# Antibody Fv variants against biotin carboxyl carrier protein

The target is the biotin carboxyl carrier protein of acetyl-CoA carboxylase.

Target sequence: MDLKQSPAPQVYTTQAAPAPVAQAPAQGQAQAAPAAAEPAPKADNLVTIKSPMIGTFYRRASPDKPILAEVGSEIAPGKVVCIIEAMKLFNEIESEIKGTIVKVLVEDASPVEYDQPLFLVEPA

Starting Fv, with heavy (HC) and light (LC) chains each numbered sequentially: VH: QVQLVQSGAEVKKPGASVKVSCKASGYLSATTLIHWVRQAPGQGLEWMGYIYFHSGNTKYNEKFKGKATMTSDTSASTAYMELSSLRSDDTAVYYCARSILENLAMDYWGQGTTVTVSS VL: DIVMTQSPSTLSASVGDRVTITCKASQSVLKYVAWYQQKPGKAPKLLISDASNLQSGVPSRFSGSGSGTEFTLTISSLQPDDFATYFCQQDLRLPYTFGQGTKLEIK

Backbone model:
Amino acid sequence: MDLKQSPAPQVYTTQAAPAPVAQAPAQGQAQAAPAAAEPAPKADNLVTIKSPMIGTFYRRASPDKPILAEVGSEIAPGKVVCIIEAMKLFNEIESEIKGTIVKVLVEDASPVEYDQPLFLVEPA
Amino acid sequence: QVQLVQSGAEVKKPGASVKVSCKASGYLSATTLIHWVRQAPGQGLEWMGYIYFHSGNTKYNEKFKGKATMTSDTSASTAYMELSSLRSDDTAVYYCARSILENLAMDYWGQGTTVTVSS
Amino acid sequence: DIVMTQSPSTLSASVGDRVTITCKASQSVLKYVAWYQQKPGKAPKLLISDASNLQSGVPSRFSGSGSGTEFTLTISSLQPDDFATYFCQQDLRLPYTFGQGTKLEIK
């Protein structure tokens, strides 16, 4: 497990995302998917999960454990999505929102700052 | 630096399958993704899917579910893509390419593997 | 699927020209667009990530801009090595679709 690095303060935040949401299905020609997709997910529909502290960002709890959250993961309040290590304390960061991970914004084992975006999420 | 070397060209009959390999040299980070991209003759690029190299988890373009199967062998530093039930319209160059999960732009590409399906 | 539409499909230009290639997304992809260059018989090569981030080793005459649904790739002074086909790709939403390509030819 590579969970060790700098300390950080604790703040959990959820923020409305600016990112748009793709919803069209696709096949063959790829674009003209008729199916119904009438979705209107917009840039304002996506939210971010932000770091509540300064520390080192980890994607998994230990070397033998699976990645906690990846693109396409469904998350809910209380779901642990990453670890932030500060002063040798390994803080489990929980989602406060229900939704689907669209992007992961920080590289594994990277330093993060207070309020730094970690994940881009499409709310359920 | 990362280098991706793919297996050689294949000529197959309709109904057969083919397994293309993509051997990586150099460091592969824990969040390495190996993408597969298809290019039919004279056509553009088409994203087929990716595999999380170290875990084996996959994401497919729906168009290729059931057609393509992606796997990885971390001890051999090699990713594979198998195409099943080949048809003449599967004739294409197939590329593997690397990104990391945090930046999906594909910064290293294999040289491509030409798969020709003809009766 | 998000449709990425490039224009023009073919562009004729001379060495020294300033060229601009446009990519339009059918819905917003924020900044998550990459640009690739491909020469005949070769694999694509990454030029730009996240709309505007120049990949290491790519000449500074290449630049990218845009956000939302419109993106541009600009070559400020065309060189002989730049005659190729250029593709945009969005990587916000699965599947990560490419544009149809823009072929840049010698005039």

All structures and outcomes here come from computed predictions of the interface, not from measurements.

## LC Y32D

Replacing LC Tyr32 in CDR-L1 with aspartate is predicted to diminish binding. The tyrosine rests against target Lys103. Aspartate could in principle pair with that lysine, but the variant cannot be placed reliably on the target. A broad ring may suit the lysine's hydrocarbon stem better than a short, charged group.

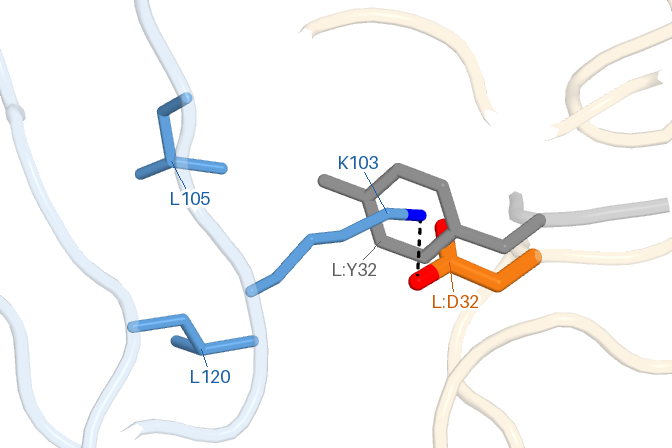
LC Y32D near target Lys103, Leu105 and Leu120, with the old side chain gray, the new one orange and target residues blue. The close-ups each come from a single predicted structure, whose polar contacts are dashed; some don't hold up in repeat predictions, and the text doesn't count them.

## LC D91N

The CDR-L3 replacement D91N is expected to reduce affinity. LC Asp91 makes a salt bridge and a backbone hydrogen bond with target Lys103. Asparagine has a similar shape but no charge. Losing the bridge may matter in this design, although the variant's placement is too uncertain to confirm it.

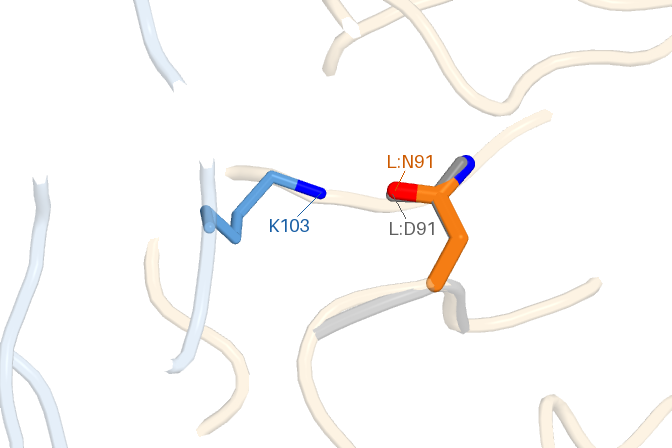
LC D91N beside target Lys103, with the variant overlaid on the earlier pose.

## LC R93Q

Glutamine in place of LC Arg93, also in CDR-L3, is predicted to diminish binding sharply. The arginine forms a salt bridge with target Glu122, which a shorter, neutral amide cannot reproduce. No dependable pose emerges, so this explanation remains an inference.

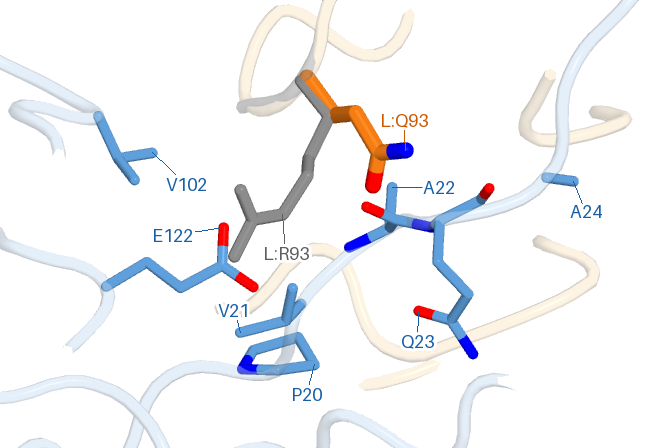
LC R93Q overlaid on the earlier pose, with target Val102, Glu122 and Pro20 through Ala24.

## HC Y52A + LC R93K

Together, HC Y52A in CDR-H2 and LC R93K are expected to reduce affinity greatly. HC Tyr52 lies against target Ile67 and Glu70 and hydrogen-bonds to the latter. Alanine removes both ring and hydroxyl, while lysine keeps the charge that pairs with target Glu122 but changes its geometry. The modelled complex is unreliable, and the two effects cannot be separated. The starting Fv remains the best design so far.

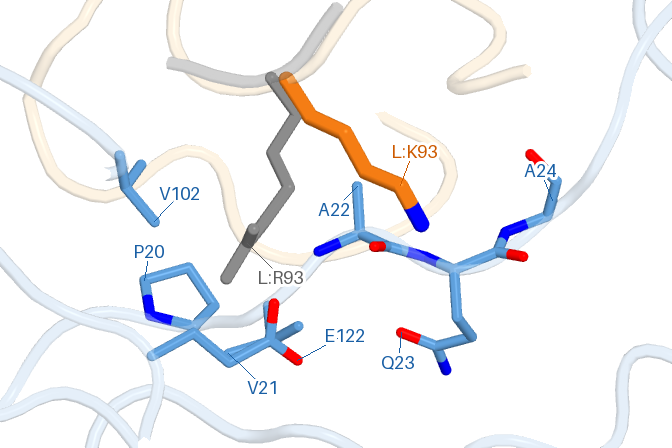
LC R93K overlaid on the earlier pose, with target Val102, Glu122 and Pro20 through Ala24.

## HC S99G + HC L101D

The CDR-H3 pair S99G + L101D is predicted to boost binding greatly. HC Leu101 sits against target Val71 and Val104; the variant adopts a different pose, in which Asp101 forms a salt bridge with target Arg59. HC position 99 has no consistent target contact before or after, though glycine may let the loop bend differently. Either replacement could contribute, and both are carried forward in the best design so far.

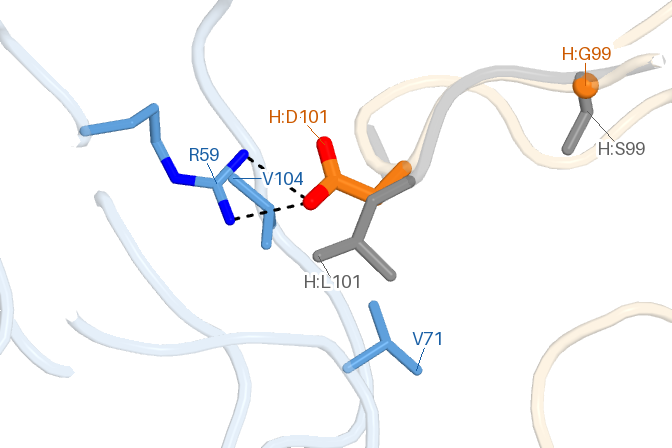
HC S99G + L101D with target Arg59, Val71 and Val104, the old binder overlaid on the new pose.

## LC Y32F

With phenylalanine at LC position 32, expected affinity is about the same. The pose differs, and the ring keeps its contact with target Lys103 while also reaching Leu105 and Leu120. The hydroxyl therefore seems dispensable, but the added nonpolar contacts bring no clear benefit. Tyrosine stays.

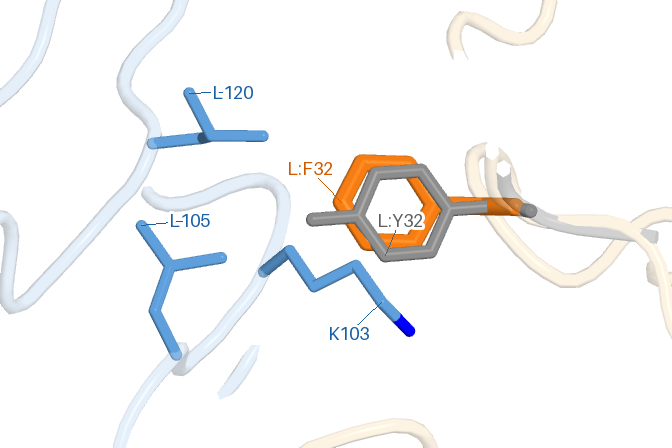
LC Y32F with target Lys103, Leu105 and Leu120.

## HC T31S

T31S in CDR-H1 leaves predicted binding essentially unchanged. In the best design so far, HC Thr31 only grazes target Arg59 and Ile67, and serine does likewise in a shifted pose. Threonine's extra methyl group apparently matters little here, and the replacement is not kept.

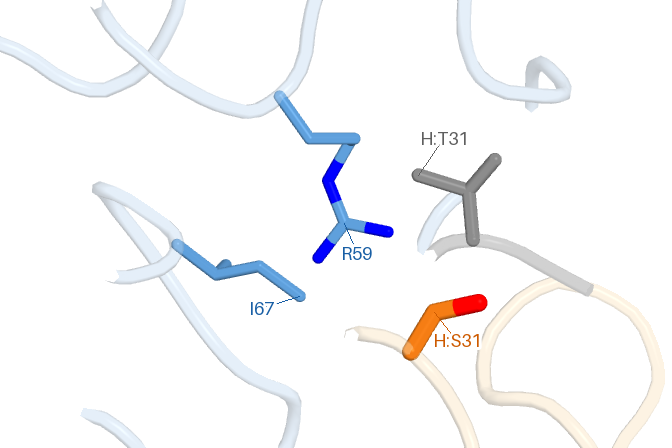
HC T31S with target Arg59 and Ile67.

## LC L92F

Enlarging LC Leu92 in CDR-L3 to phenylalanine is expected to reduce affinity. Leucine nestles against target Leu46, Val102 and Lys103, whereas the ring meets Ala43, Leu46 and Val102. As the pose shifts, LC Arg93 loses a hydrogen bond to target Asn45, and HC Lys59 gains one to the backbone of target Gly72. The rigid ring may fit this patch less well than branched leucine.

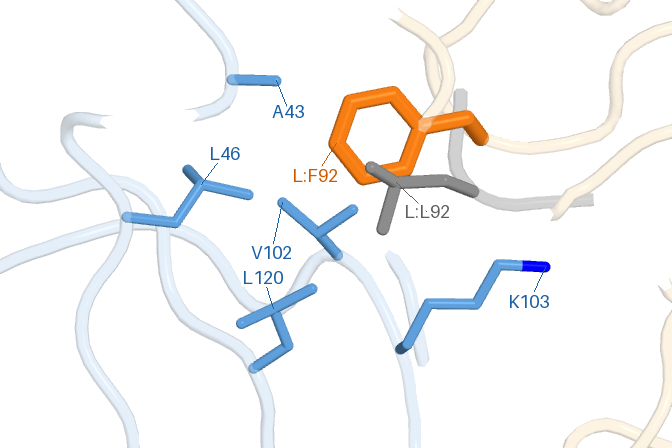
LC L92F among target Ala43, Leu46, Val102, Lys103 and Leu120.

## LC L30M

Predicted binding holds about level when methionine replaces LC Leu30 in CDR-L1. Leucine touches target Ala43; in a different pose, methionine touches target Leu120. This looks like an even exchange of nonpolar contacts, and leucine is retained.

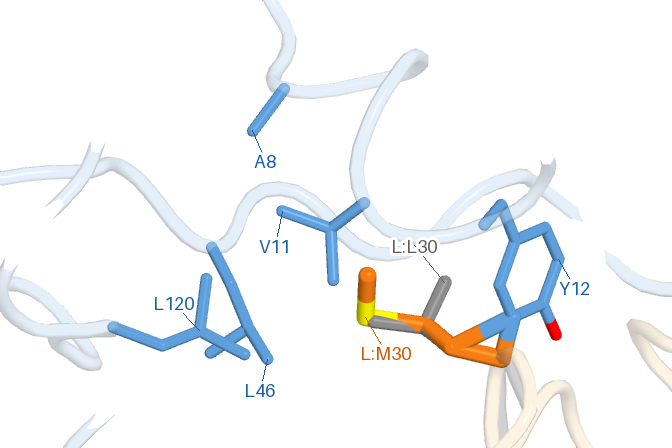
LC L30M with target Ala8, Val11, Tyr12, Leu46 and Leu120, the old binder overlaid on the new pose.

## LC D91R

Reversing the charge with LC D91R has little effect on expected affinity. In a different pose, arginine preserves the backbone hydrogen bond to target Lys103, but the salt bridge gives way to two neighboring positive charges. The contacts do not explain why this is tolerated when asparagine was not, although the CDR-H3 background now differs. Aspartate stays.

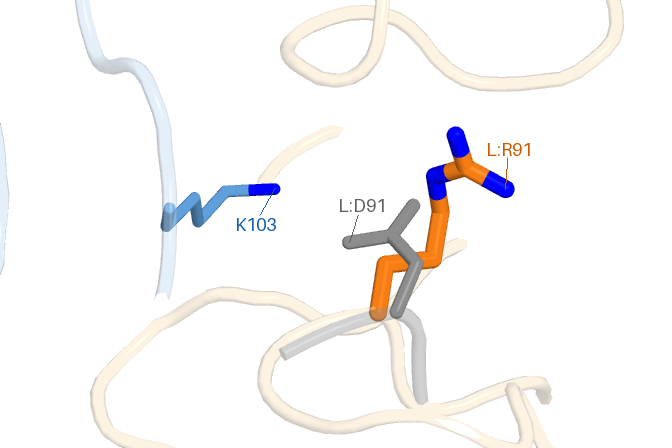
LC D91R beside target Lys103, the old binder overlaid on the new pose.

## LC T97Y

T97Y, at the end of CDR-L3, is predicted to leave binding much as it is. The pose changes, but neither residue engages the target consistently, so the larger side chain seems to have nothing to act on. It is not carried forward.

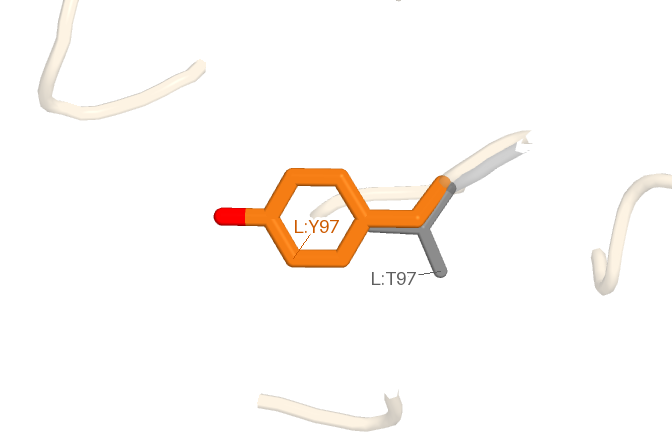
LC T97Y, the old binder overlaid on the new pose, with no target residue near enough to draw.

## HC D101P

Proline at HC position 101 is predicted to diminish binding. The aspartate's salt bridge to target Arg59 disappears, and proline finds no lasting contact in the resulting, different pose. The lost charge pair is a likely cause, though proline may also constrain the CDR-H3 backbone.

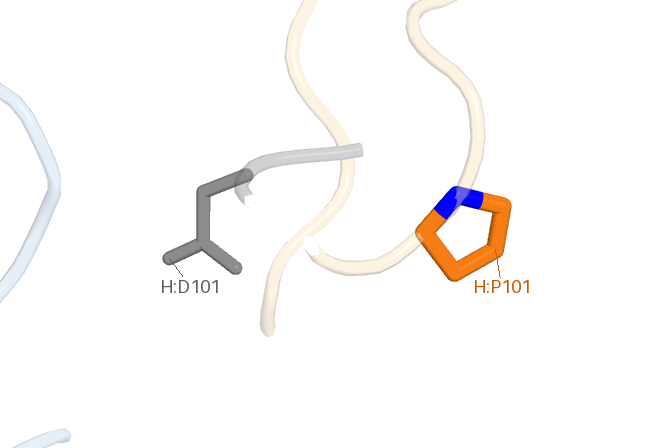
HC D101P, the old binder overlaid on the new pose, with no target residue near enough to draw.

## HC D101T

Changing the same aspartate to threonine is expected to reduce affinity. Threonine hydrogen-bonds to target Arg59 in place of the salt bridge, and the shifted pose loses the bond between HC Ser55 and target Glu70. Alongside the proline result, this suggests that the negative charge matters and that a neutral polar group is an incomplete substitute.

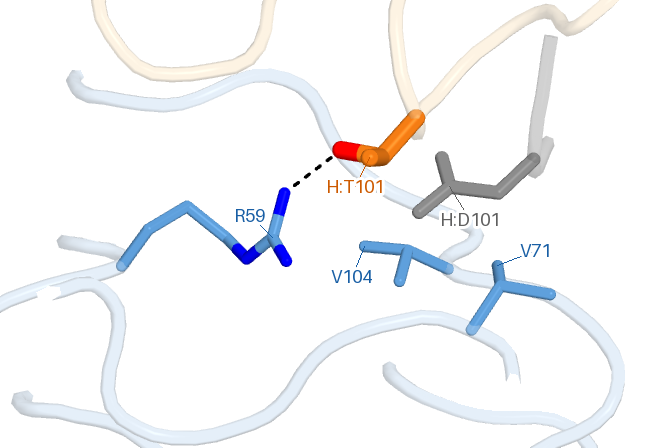
HC D101T with target Arg59, Val71 and Val104.

## HC L33I

Exchanging HC Leu33 in CDR-H1 for isoleucine is expected to enhance affinity. Neither residue has a persistent target contact, but the pose shifts: HC Tyr52 now leans on target Val71, and HC Lys59 hydrogen-bonds to the backbone of target Gly72. Branching nearer the backbone may help indirectly by adjusting how CDR-H2 sits. L33I joins S99G + L101D in the best design so far.

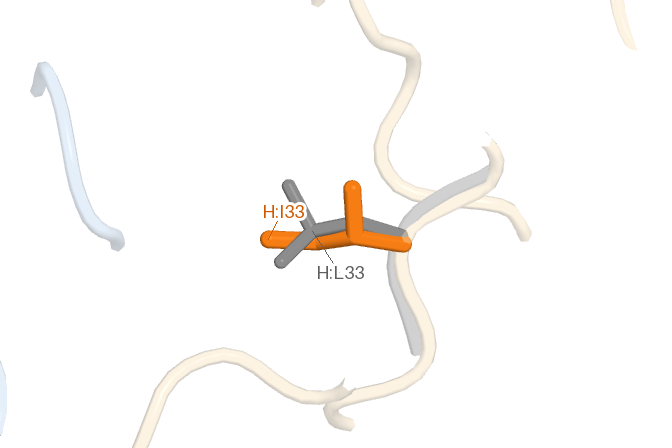
HC L33I, the old binder overlaid on the new pose, with no target residue near enough to draw.

## HC Y52V

Valine in place of HC Tyr52 is predicted to diminish binding. The tyrosine covers target Glu70 and Val71 and hydrogen-bonds to the Val71 backbone, while valine merely brushes Ile67 and Glu70. The pose shifts, and HC Tyr50, Ser55 and Lys59 lose their hydrogen bonds to target Val71, Glu70 and Gly72, respectively. New contacts from HC Thr31 to target Arg59, Ile67 and Asp108 apparently do not compensate.

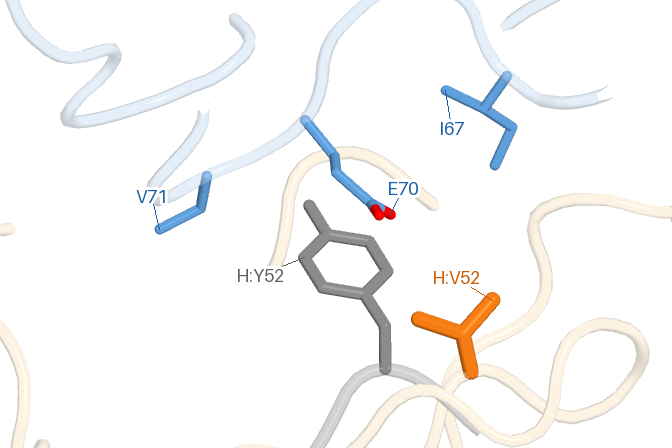
HC Y52V with target Ile67, Glu70 and Val71.

## LC Y32A + LC L92F

Combining LC Y32A and L92F is expected to reduce affinity substantially. Alanine still touches target Lys103, though it has less surface to offer, and phenylalanine again trades Lys103 for Ala43. In the shifted pose, HC Tyr52 no longer rests on target Val71, nor LC Arg93 on target Leu46.

Some changes look favorable: HC Glu102 moves away from the like charge of target Glu107, gaining a salt bridge to Arg59 and a hydrogen bond to the Asp108 backbone. Lost packing may outweigh them. L92F alone was unfavorable in an earlier background, so the share due to Y32A is unknown.

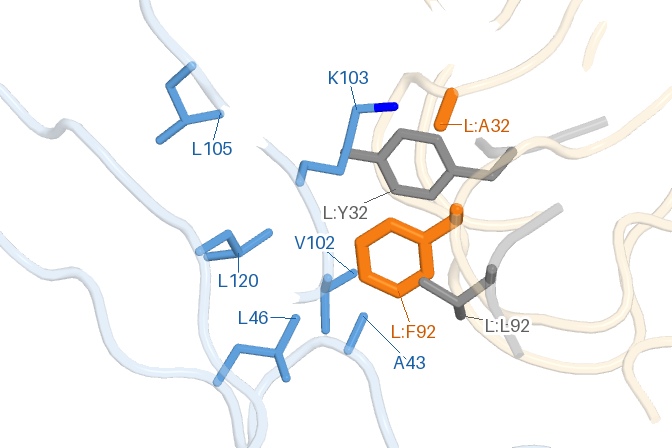
LC Y32A + L92F with target Ala43, Leu46, Val102, Lys103, Leu105 and Leu120.

## HC Y52M

Introducing methionine at HC position 52 is predicted to diminish binding. It settles against target Ile67, giving up tyrosine's contacts with Glu70 and Val71, and the shifted pose again loses the hydrogen bonds from HC Tyr50, Ser55 and Lys59. HC Thr31 gains contact with target Asp108, while HC Glu102 pairs with target Arg59 but nears the like-charged Glu70. As with valine, a nonpolar chain seems unable to replace the ring and hydroxyl that help position CDR-H2.

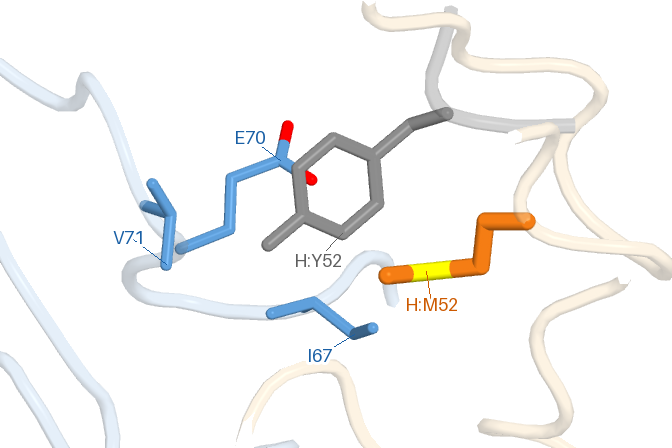
HC Y52M with target Ile67, Glu70 and Val71.

## HC L33I + HC S99G + HC L101D

The best design overall carries these three replacements and the original LC. Together they are predicted to boost binding greatly over the start, with a confidently modelled interface.

Final sequence: VH: QVQLVQSGAEVKKPGASVKVSCKASGYLSATTIIHWVRQAPGQGLEWMGYIYFHSGNTKYNEKFKGKATMTSDTSASTAYMELSSLRSDDTAVYYCARGIDENLAMDYWGQGTTVTVSS VL: DIVMTQSPSTLSASVGDRVTITCKASQSVLKYVAWYQQKPGKAPKLLISDASNLQSGVPSRFSGSGSGTEFTLTISSLQPDDFATYFCQQDLRLPYTFGQGTKLEIK

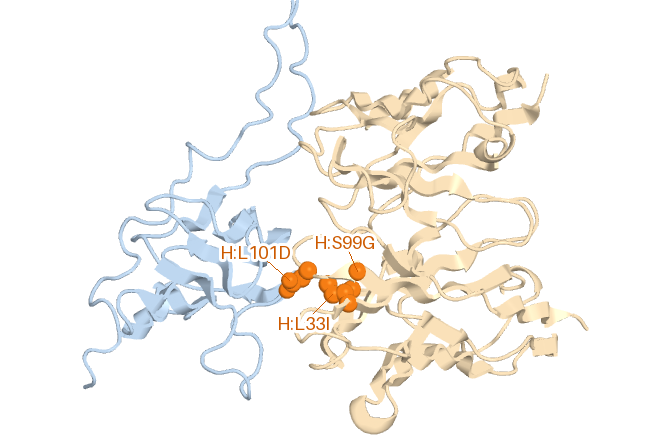
The whole final complex, with the target pale blue, the binder pale orange and side chains that differ from the start as orange spheres.

## What the predictions favor

On the HC, the predictions favor aspartate at position 101, paired with target Arg59, and tyrosine at 52, against target Glu70 and Val71. Around that ring, HC Tyr50, Ser55, Asn57 and Lys59 hydrogen-bond to the target stretch from Glu70 to Gly72. HC Ile33 appears to help indirectly, while the separate contribution of HC Gly99 is untested.

On the LC, they favor an aromatic ring at 32 against target Lys103, leucine at 92 against target Leu46, Val102 and Lys103, and arginine at 93 for target Glu122. LC Asp91 also engages target Lys103, but the evidence that its charge matters is mixed.

The predictions argue against removing the charge at HC 101 or LC 93, putting aliphatic residues at HC 52, aspartate at LC 32 or phenylalanine at LC 92. The replacements tried at HC 31, LC 30 and LC 97 make little predicted difference.